The starting design is a 76-residue minibinder that lays its first strand alongside a strand of its target, an archaeal DUF460 domain-containing protein. Nothing here was measured: the structures and outcomes are all computed predictions.

Target: MRANCLVHIIVGVDTGKTVAVSCLRLDGRLVYSAHMKSGGEAWIISSIRKVGVPSVIASDKKTRGEMIRRINSVFNSVLFMPKDNIMLEEKRQAAHERLIKDPHERDAYVAAIKAYNYYANKLKQAKHKAEEKKAEDIDEVLAKVIKKYSISEAIENKNPGRLSNRNIWG

Starting design: DEDEEDEDEDENEVHIYLPNPDEIIELIFRHLEDNPHKIVVYVTKELGEEVKKIFKSHYGKLSPNAKVRFVYTDEQ

In silico complex, binder last:
């Protein structure tokens, strides 16, 4: 196993007495789902670290916002907490129930999917462009686009220090 | 006469859907360090056989721990 080959993920988190995480690759594919009865913040962080590097931490609930913000800070990821309760289509809901049996894991999965859907068009554009340019690490390109790099900047592997290295030579 | 032990046995469940055998194995071993109640790995038959071959080469067995179960996604 390569020591520094970590995959980028979108992580959905459900809090409460039972905590859960669900992890998607940046193409929306579910790769991991877990829950812990009477678990807490430390278990959530530990579980995420075992899976990959979160580009997004998503939560569908406004409660425990301080905990979610702390988790997000640990990973320096983008926090996704949508204002509206966007319901998934009934057909998609039924598919989630077959794939994930635990209700807490399903809530985490829904949060992750909402985050993925928010980025999906941009990520698909970035993937297509990166493939055309034969980028070495398409997953890294997608992660940078989530961090607000332009697609061109992400492909060219530029650092996020544009503002600190402003071209104002006069 | 099921007691508190059934509650503890449900406390930490892990479900792995990764498509790469090396990633599956790495994630399994990382979780075994935490003594989880159950690890379920969802794979095609082909992927599952590949994972089991790697387990056999390391341990002489198809699975290193009774808590690890495989569910085949391409069976009826």
């Amino acid at each position: 196993m390569r020591a520094n080959c970590l995959v980028h993920i979108i992580v959905g988190v459900d809090t409460g007495k039972t905590v859960a995480v669900s992890c998607l690759r940046l193409d929306g594919r579910l790769v991991y789902s877990a829950h812990m009865k009477s678990g807490g913040e430390a278990w959530i962080i530990s579980s995420i670290r075992k899976v990959g590097v979160p580009s997004v931490i998503a939560s569908d609930k406004k409660t425990r916002g301080e905990m979610i913000r702390r988790i997000n800070s640990v990973f320096n990821s983008v926090l996704f907490m949508p204002k509206d309760n966007i319901m998934l289509e009934e057909k998609r809901q039924a598919a989630h129930e077959r794939l994930i049996k635990d209700p807490h894991e399903r809530d985490a999965y829904v949060a992750a999917i909402k985050a993925y859907n928010y980025y999906a068009n941009k990520l698909k554009q970035a993937k297509h462009k990166a493939e055309e340019k034969k980028a070495e690490d398409i997953d890294e390109v997608l992660a940078k686009v989530i961090k607000k790099y332009s697609i061109s900047e992400a492909i060219e592997n530029k650092n996020p220090g544009r503002l600190s290295n402003r071209n104002i030579w006069g | 006469d099921e007691d508190e032990e059934d509650e503890d046995e449900d406390e930490n469940e892990v479900h792995i859907y990764l498509p790469n055998p090396d990633e599956i194995i790495e994630l399994i071993f990382r979780h075994l360090e935490d003594n989880p109640h159950k690890i379920v790995v969802y794979v095609t038959k082909e992927l599952g056989e590949e994972v089991k071959k790697i387990f056999k080469s390391h341990y002489g067995k198809l699975s290193p721990n009774a808590k690890v179960r495989f569910v085949y996604t391409d069976e009826q």

Backbone hydrogen bonds join the binder's E11, E13, H15 and Y17 to the target's K37, H35, S33 and V31, respectively. Nearby, the binder's second helix covers the target's Y32 and K50.

## Position 15

What does H15→N do? The binder's histidine hydrogen-bonds to the target's S33 and E105. The swap is expected to hurt, so it is dropped. Asparagine keeps those bonds and the binder's Y42 reaches target L99, but backbone bonds to target H35 and K37 disappear, suggesting looser strand pairing.

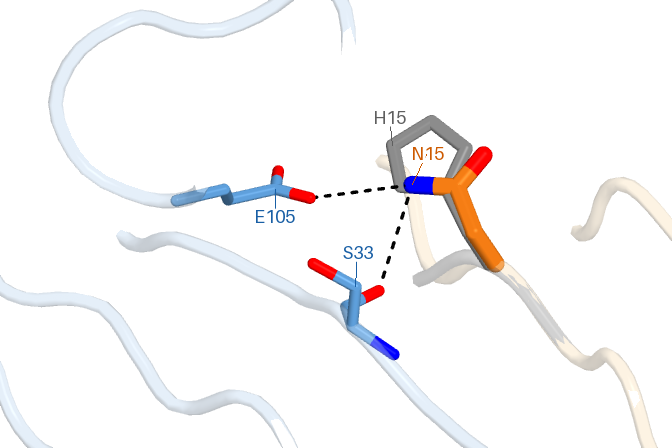
H15→N beside target S33 and E105, with the old side chain gray, the new one orange and target residues blue. Throughout, dashed lines are the polar contacts of just the one model drawn; the discussion ignores those that don't recur across predictions.

## Position 12

How about N12→M? This strand asparagine only grazes the target's H35, M36 and W43. The mutation is expected to help, giving a new best design so far. Methionine settles against M36 and W43, whose greasy surfaces probably suit a flexible, nonpolar side chain.

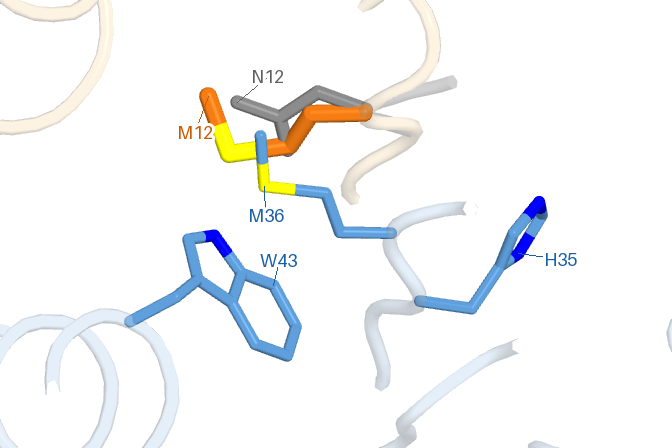
N12→M with target H35, M36 and W43.

## Positions 27 and 38

What happens with L27→M + K38→I? The helix leucine rests against target Y32, K50 and V51, while the binder's K38 has no lasting target contact. The pair is expected to help, and both are kept. Methionine meets the same neighbors and isoleucine stays off the target, so the contacts don't explain the gain.

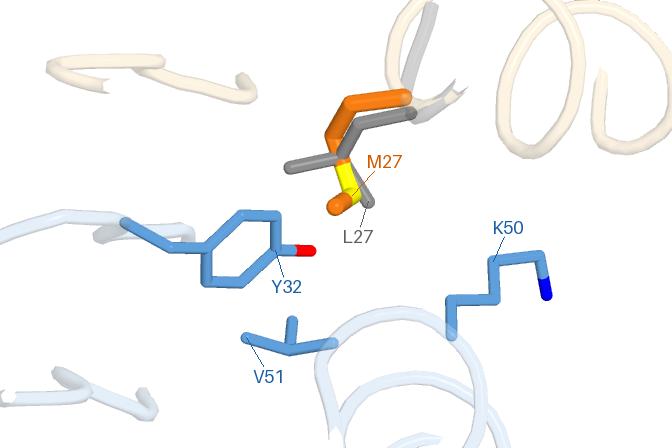
L27→M with target Y32, K50 and V51.

## Positions 6 and 31

Does D6→E + H31→S matter? The binder's D6 brushes target S38, and its H31 lies against target Y32 and K50, hydrogen-bonding to the tyrosine. Little change is expected, and neither is adopted. Glutamate makes no lasting contact and serine only skims Y32 and K50, so the histidine's bond may be dispensable.

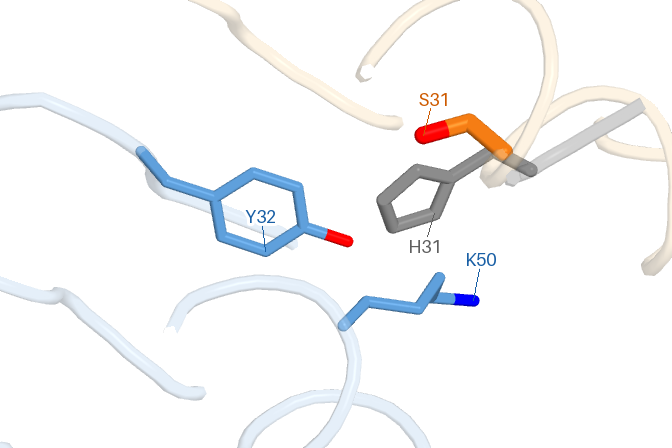
H31→S with target Y32 and K50.

## Positions 2, 4, 17 and 34

What comes of E2→D + E4→Q + Y17→W + D34→G? Both glutamates are off the interface, Y17 lies across target L30, V31 and Y32, and D34 forms a salt bridge with target K50. The set is expected to hurt and is discarded. Tryptophan also reaches target S33 and L99, but glycine loses the bridge and may weaken its helix. No single mutation can be blamed.

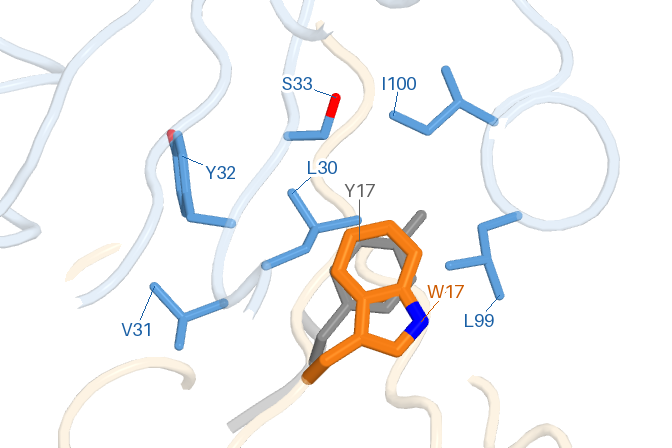
Y17→W with target L30, V31, Y32, S33, L99 and I100.

## Positions 12 and 17

And M12→Y + Y17→K? The methionine touches target M36 and W43, and the tyrosine covers target L30 through Y32. This mutant is expected to hurt badly, so it goes no further. Y12 retains methionine's partners. K17 keeps the backbone bond to V31 and touches target L99, but no longer covers L30 through Y32. The missing ring is a plausible cause, though not isolated.

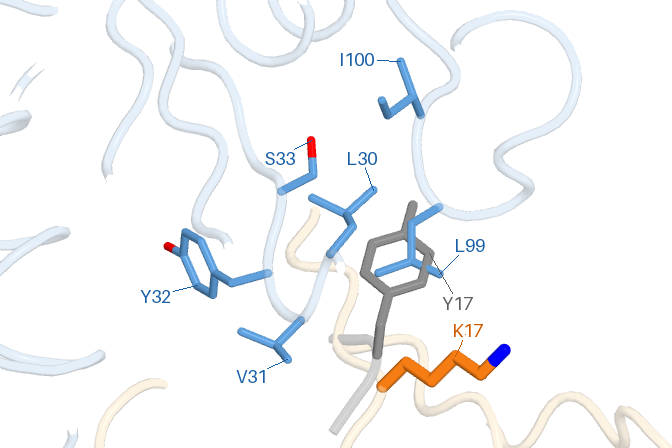
Y17→K with target L30, V31, Y32, S33, L99 and I100.

## Positions 13, 15, 31 and 53

How does E13→V + H15→N + H31→S + K53→R fare? E13 pairs with target H35, H15 bonds to target S33 and E105, H31 bonds to target Y32, and K53 is off the interface. Together they are expected to help, and all four carry forward.

V13 and N15 preserve the strand contacts, S31 loses its bond, and R53 stays clear of the target. The binder's Y17 now touches target L99 and hydrogen-bonds to its backbone. Valine favors strands and may steady the pairing, but the credit belongs to the group. H15→N was unfavorable alone in the starting design, so context may matter.

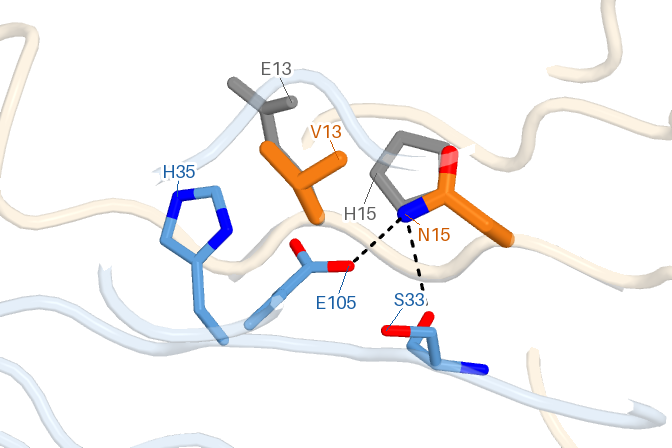
H15→N and E13→V with target S33, H35 and E105.

## Positions 17 and 26

What about Y17→H + E26→D? The tyrosine now spans target L30 through S33 and L99, while E26 leans against target R2. The combination is expected to hurt and is left behind. Histidine loses Y32, S33 and the bond to L99, aspartate loses R2, and the binder's V14 parts from target A34. Both replacements may simply be too short.

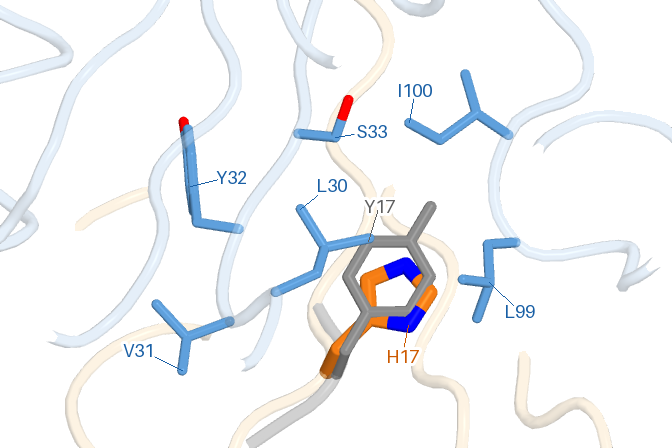
Y17→H with target L30, V31, Y32, S33, L99 and I100.

## Position 17

What does Y17→E do alone? Tyrosine covers target L30 through S33 and bonds to the backbone of L99. The mutation is expected to hurt severely, and tyrosine stays. No reliable bound arrangement emerges, so there are no new contacts to read. A charged carboxylate probably suits this largely nonpolar patch poorly.

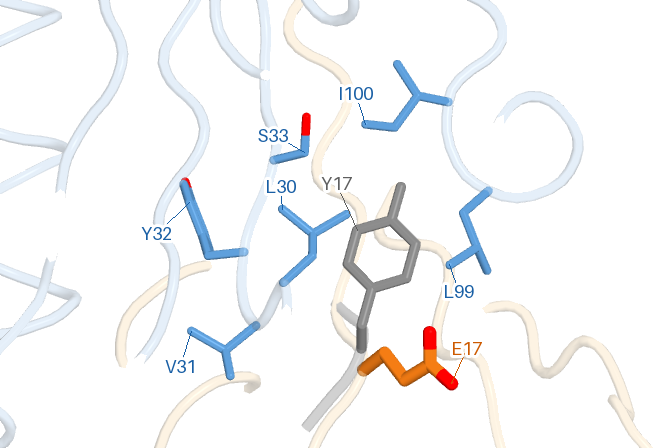
Y17→E with target L30, V31, Y32, S33, L99 and I100.

## Position 23

Where does E23→I lead? This helix glutamate forms a salt bridge with target R25. The change is expected to hurt and is not kept. Isoleucine finds target W169, and the binder's D10 meets target M36, but these contacts apparently don't repay the lost charge pair.

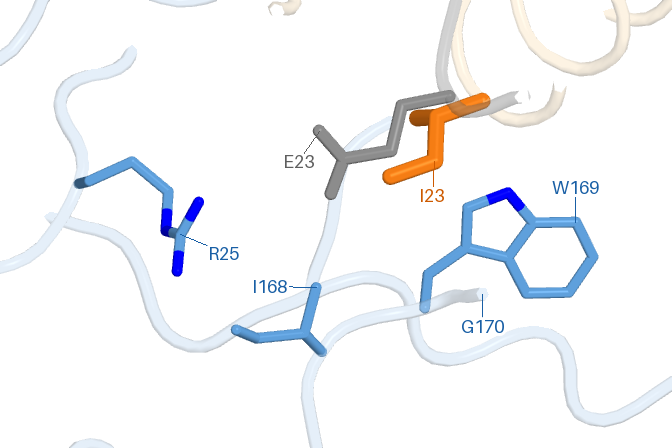
E23→I with target R25, I168, W169 and G170.

## Position 16

What is the effect of I16→F? The strand isoleucine has only a glancing contact with target V31. Phenylalanine is expected to hurt a great deal, so isoleucine remains. The ring does reach target Y32, and the contacts don't account for the loss. Its bulk might disturb the strand or the binder's own core.

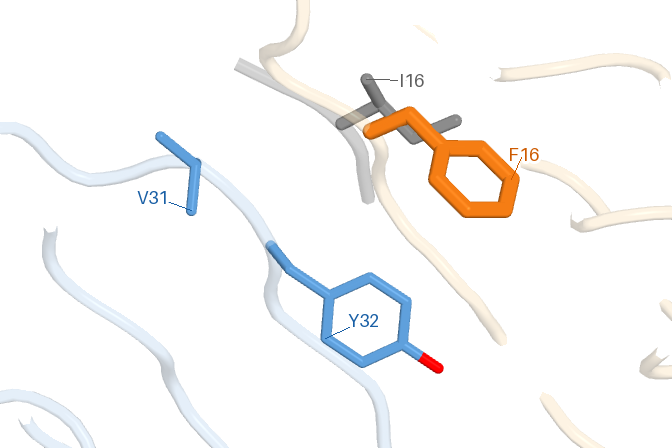
I16→F with target V31 and Y32.

## Positions 10, 11, 15 and 26

How does D10→R + E11→A + N15→H + E26→L turn out? D10 and E11 skim the target around M36 and K37, N15 bonds to target S33 and E105, and E26 touches target R2. These mutations are expected to hurt, and none is retained.

R10 remains peripheral, A11 gains a backbone bond to K37, and L26 meets target N4. Histidine keeps E105 but loses the side-chain bond to S33's backbone, while the binder's Y17 lets go of target L99. Those losses may contribute, though the causes can't be separated.

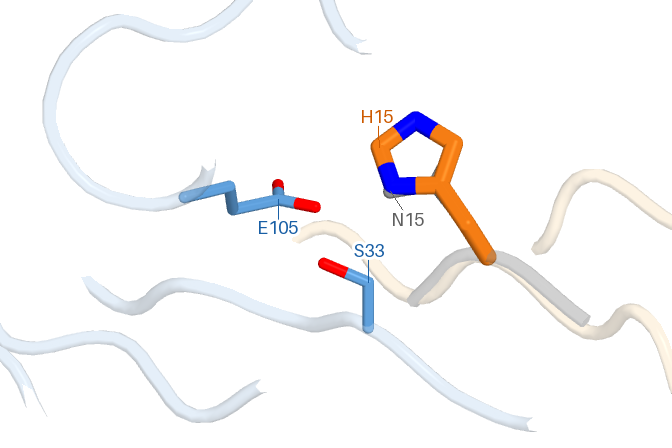
N15→H with target S33 and E105.

## Position 17 again

What follows from Y17→I? The tyrosine reaches from target L30 through S33 to L99. Isoleucine is expected to hurt and is passed over. It holds L30, V31 and L99, but loses Y32, S33 and the hydrogen bond to L99. Being nonpolar seems insufficient: tyrosine also supplies a broad ring and a hydroxyl.

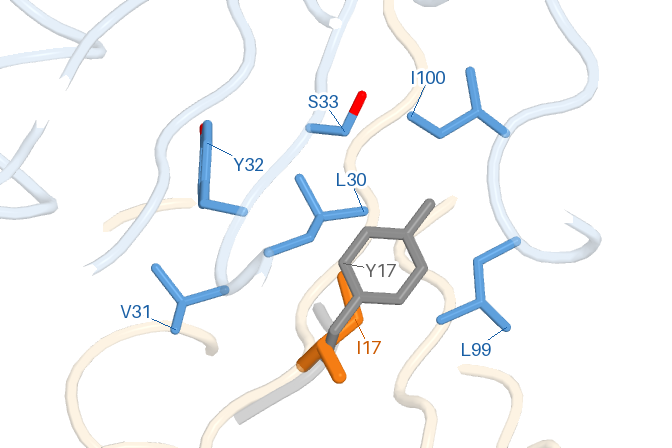
Y17→I with target L30, V31, Y32, S33, L99 and I100.

## Positions 12, 13, 19 and 38

What of M12→L + V13→E + P19→D + I38→K? M12 touches target M36 and W43, V13 pairs with target H35, P19 grazes target R29, and I38 is off the interface. The mutant is expected to hurt and is set aside. L12 and E13 keep the old contacts, K38 adds none, and D19 gains a salt bridge with R29. The contacts don't explain the decline, though losing valine, isoleucine and proline could loosen the binder's fold.

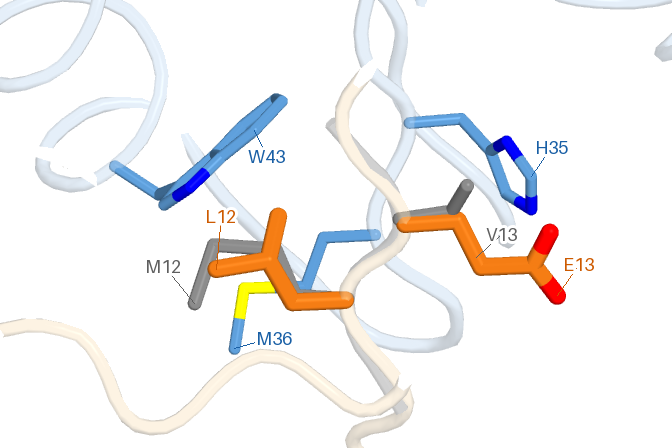
V13→E and M12→L with target H35, M36 and W43.

## Position 23 again

How does E23→Y compare? The glutamate pairs with target R25. Tyrosine is expected to hurt, so glutamate stays. The ring rests against target A3 instead. As with isoleucine, the likely cost is the missing negative charge beside the arginine.

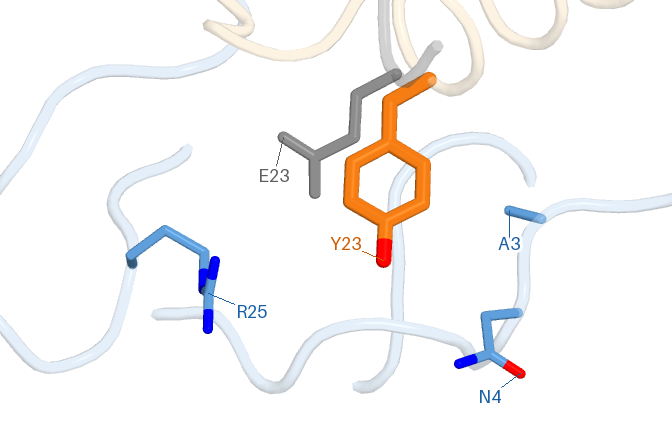
E23→Y with target A3, N4 and R25.

## Position 15 again

What happens with N15→T? Asparagine's side chain bonds to target E105 and the backbone of S33. The mutation is expected to hurt and is not adopted. Only the backbone pairing with S33 survives. Threonine is probably too short to reach E105, as both histidine and asparagine do.

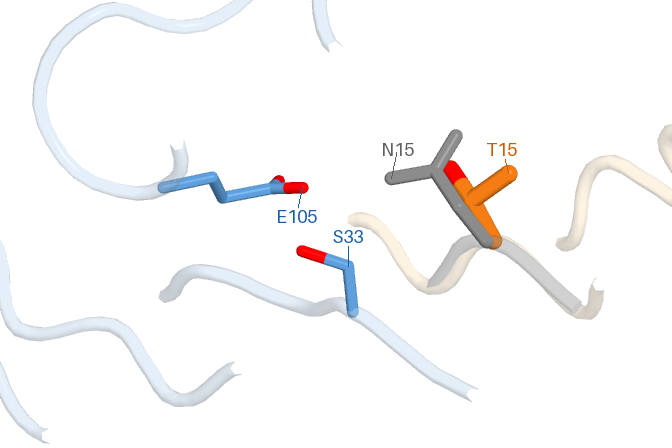
N15→T with target S33 and E105.

## What this target wants

The best design overall carries N12→M + E13→V + H15→N + L27→M + H31→S + K38→I + K53→R. It is predicted to be far better than the start, with a confidently modelled interface.

Final design: DEDEEDEDEDEMVVNIYLPNPDEIIEMIFRSLEDNPHIIVVYVTKELGEEVKRIFKSHYGKLSPNAKVRFVYTDEQ

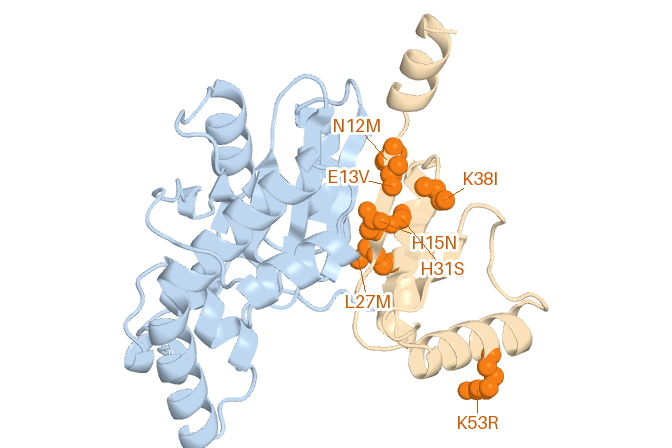
The final complex, with the target pale blue, the binder pale orange and side chains that differ from the start as orange spheres.

The predictions favor a binder strand paired with the target's V31 through H35. Along that stretch they favor methionine at binder position 12 against target M36 and W43, a polar side chain at 15 long enough to reach target E105, and tyrosine at 17 spanning target L30 through S33 and L99. Valine at 13 and asparagine at 15 have support only as part of a group.

On the binder's helix, they favor glutamate at 23 beside target R25. The best design also has nonpolar M27 against target Y32, K50 and V51, with R30 and D34 engaging K50, though none of these was changed alone.

The changes to avoid, on these predictions, are a charged or smaller residue at 17, phenylalanine at 16, threonine at 15, and trading the salt bridge at 23 for a nonpolar contact.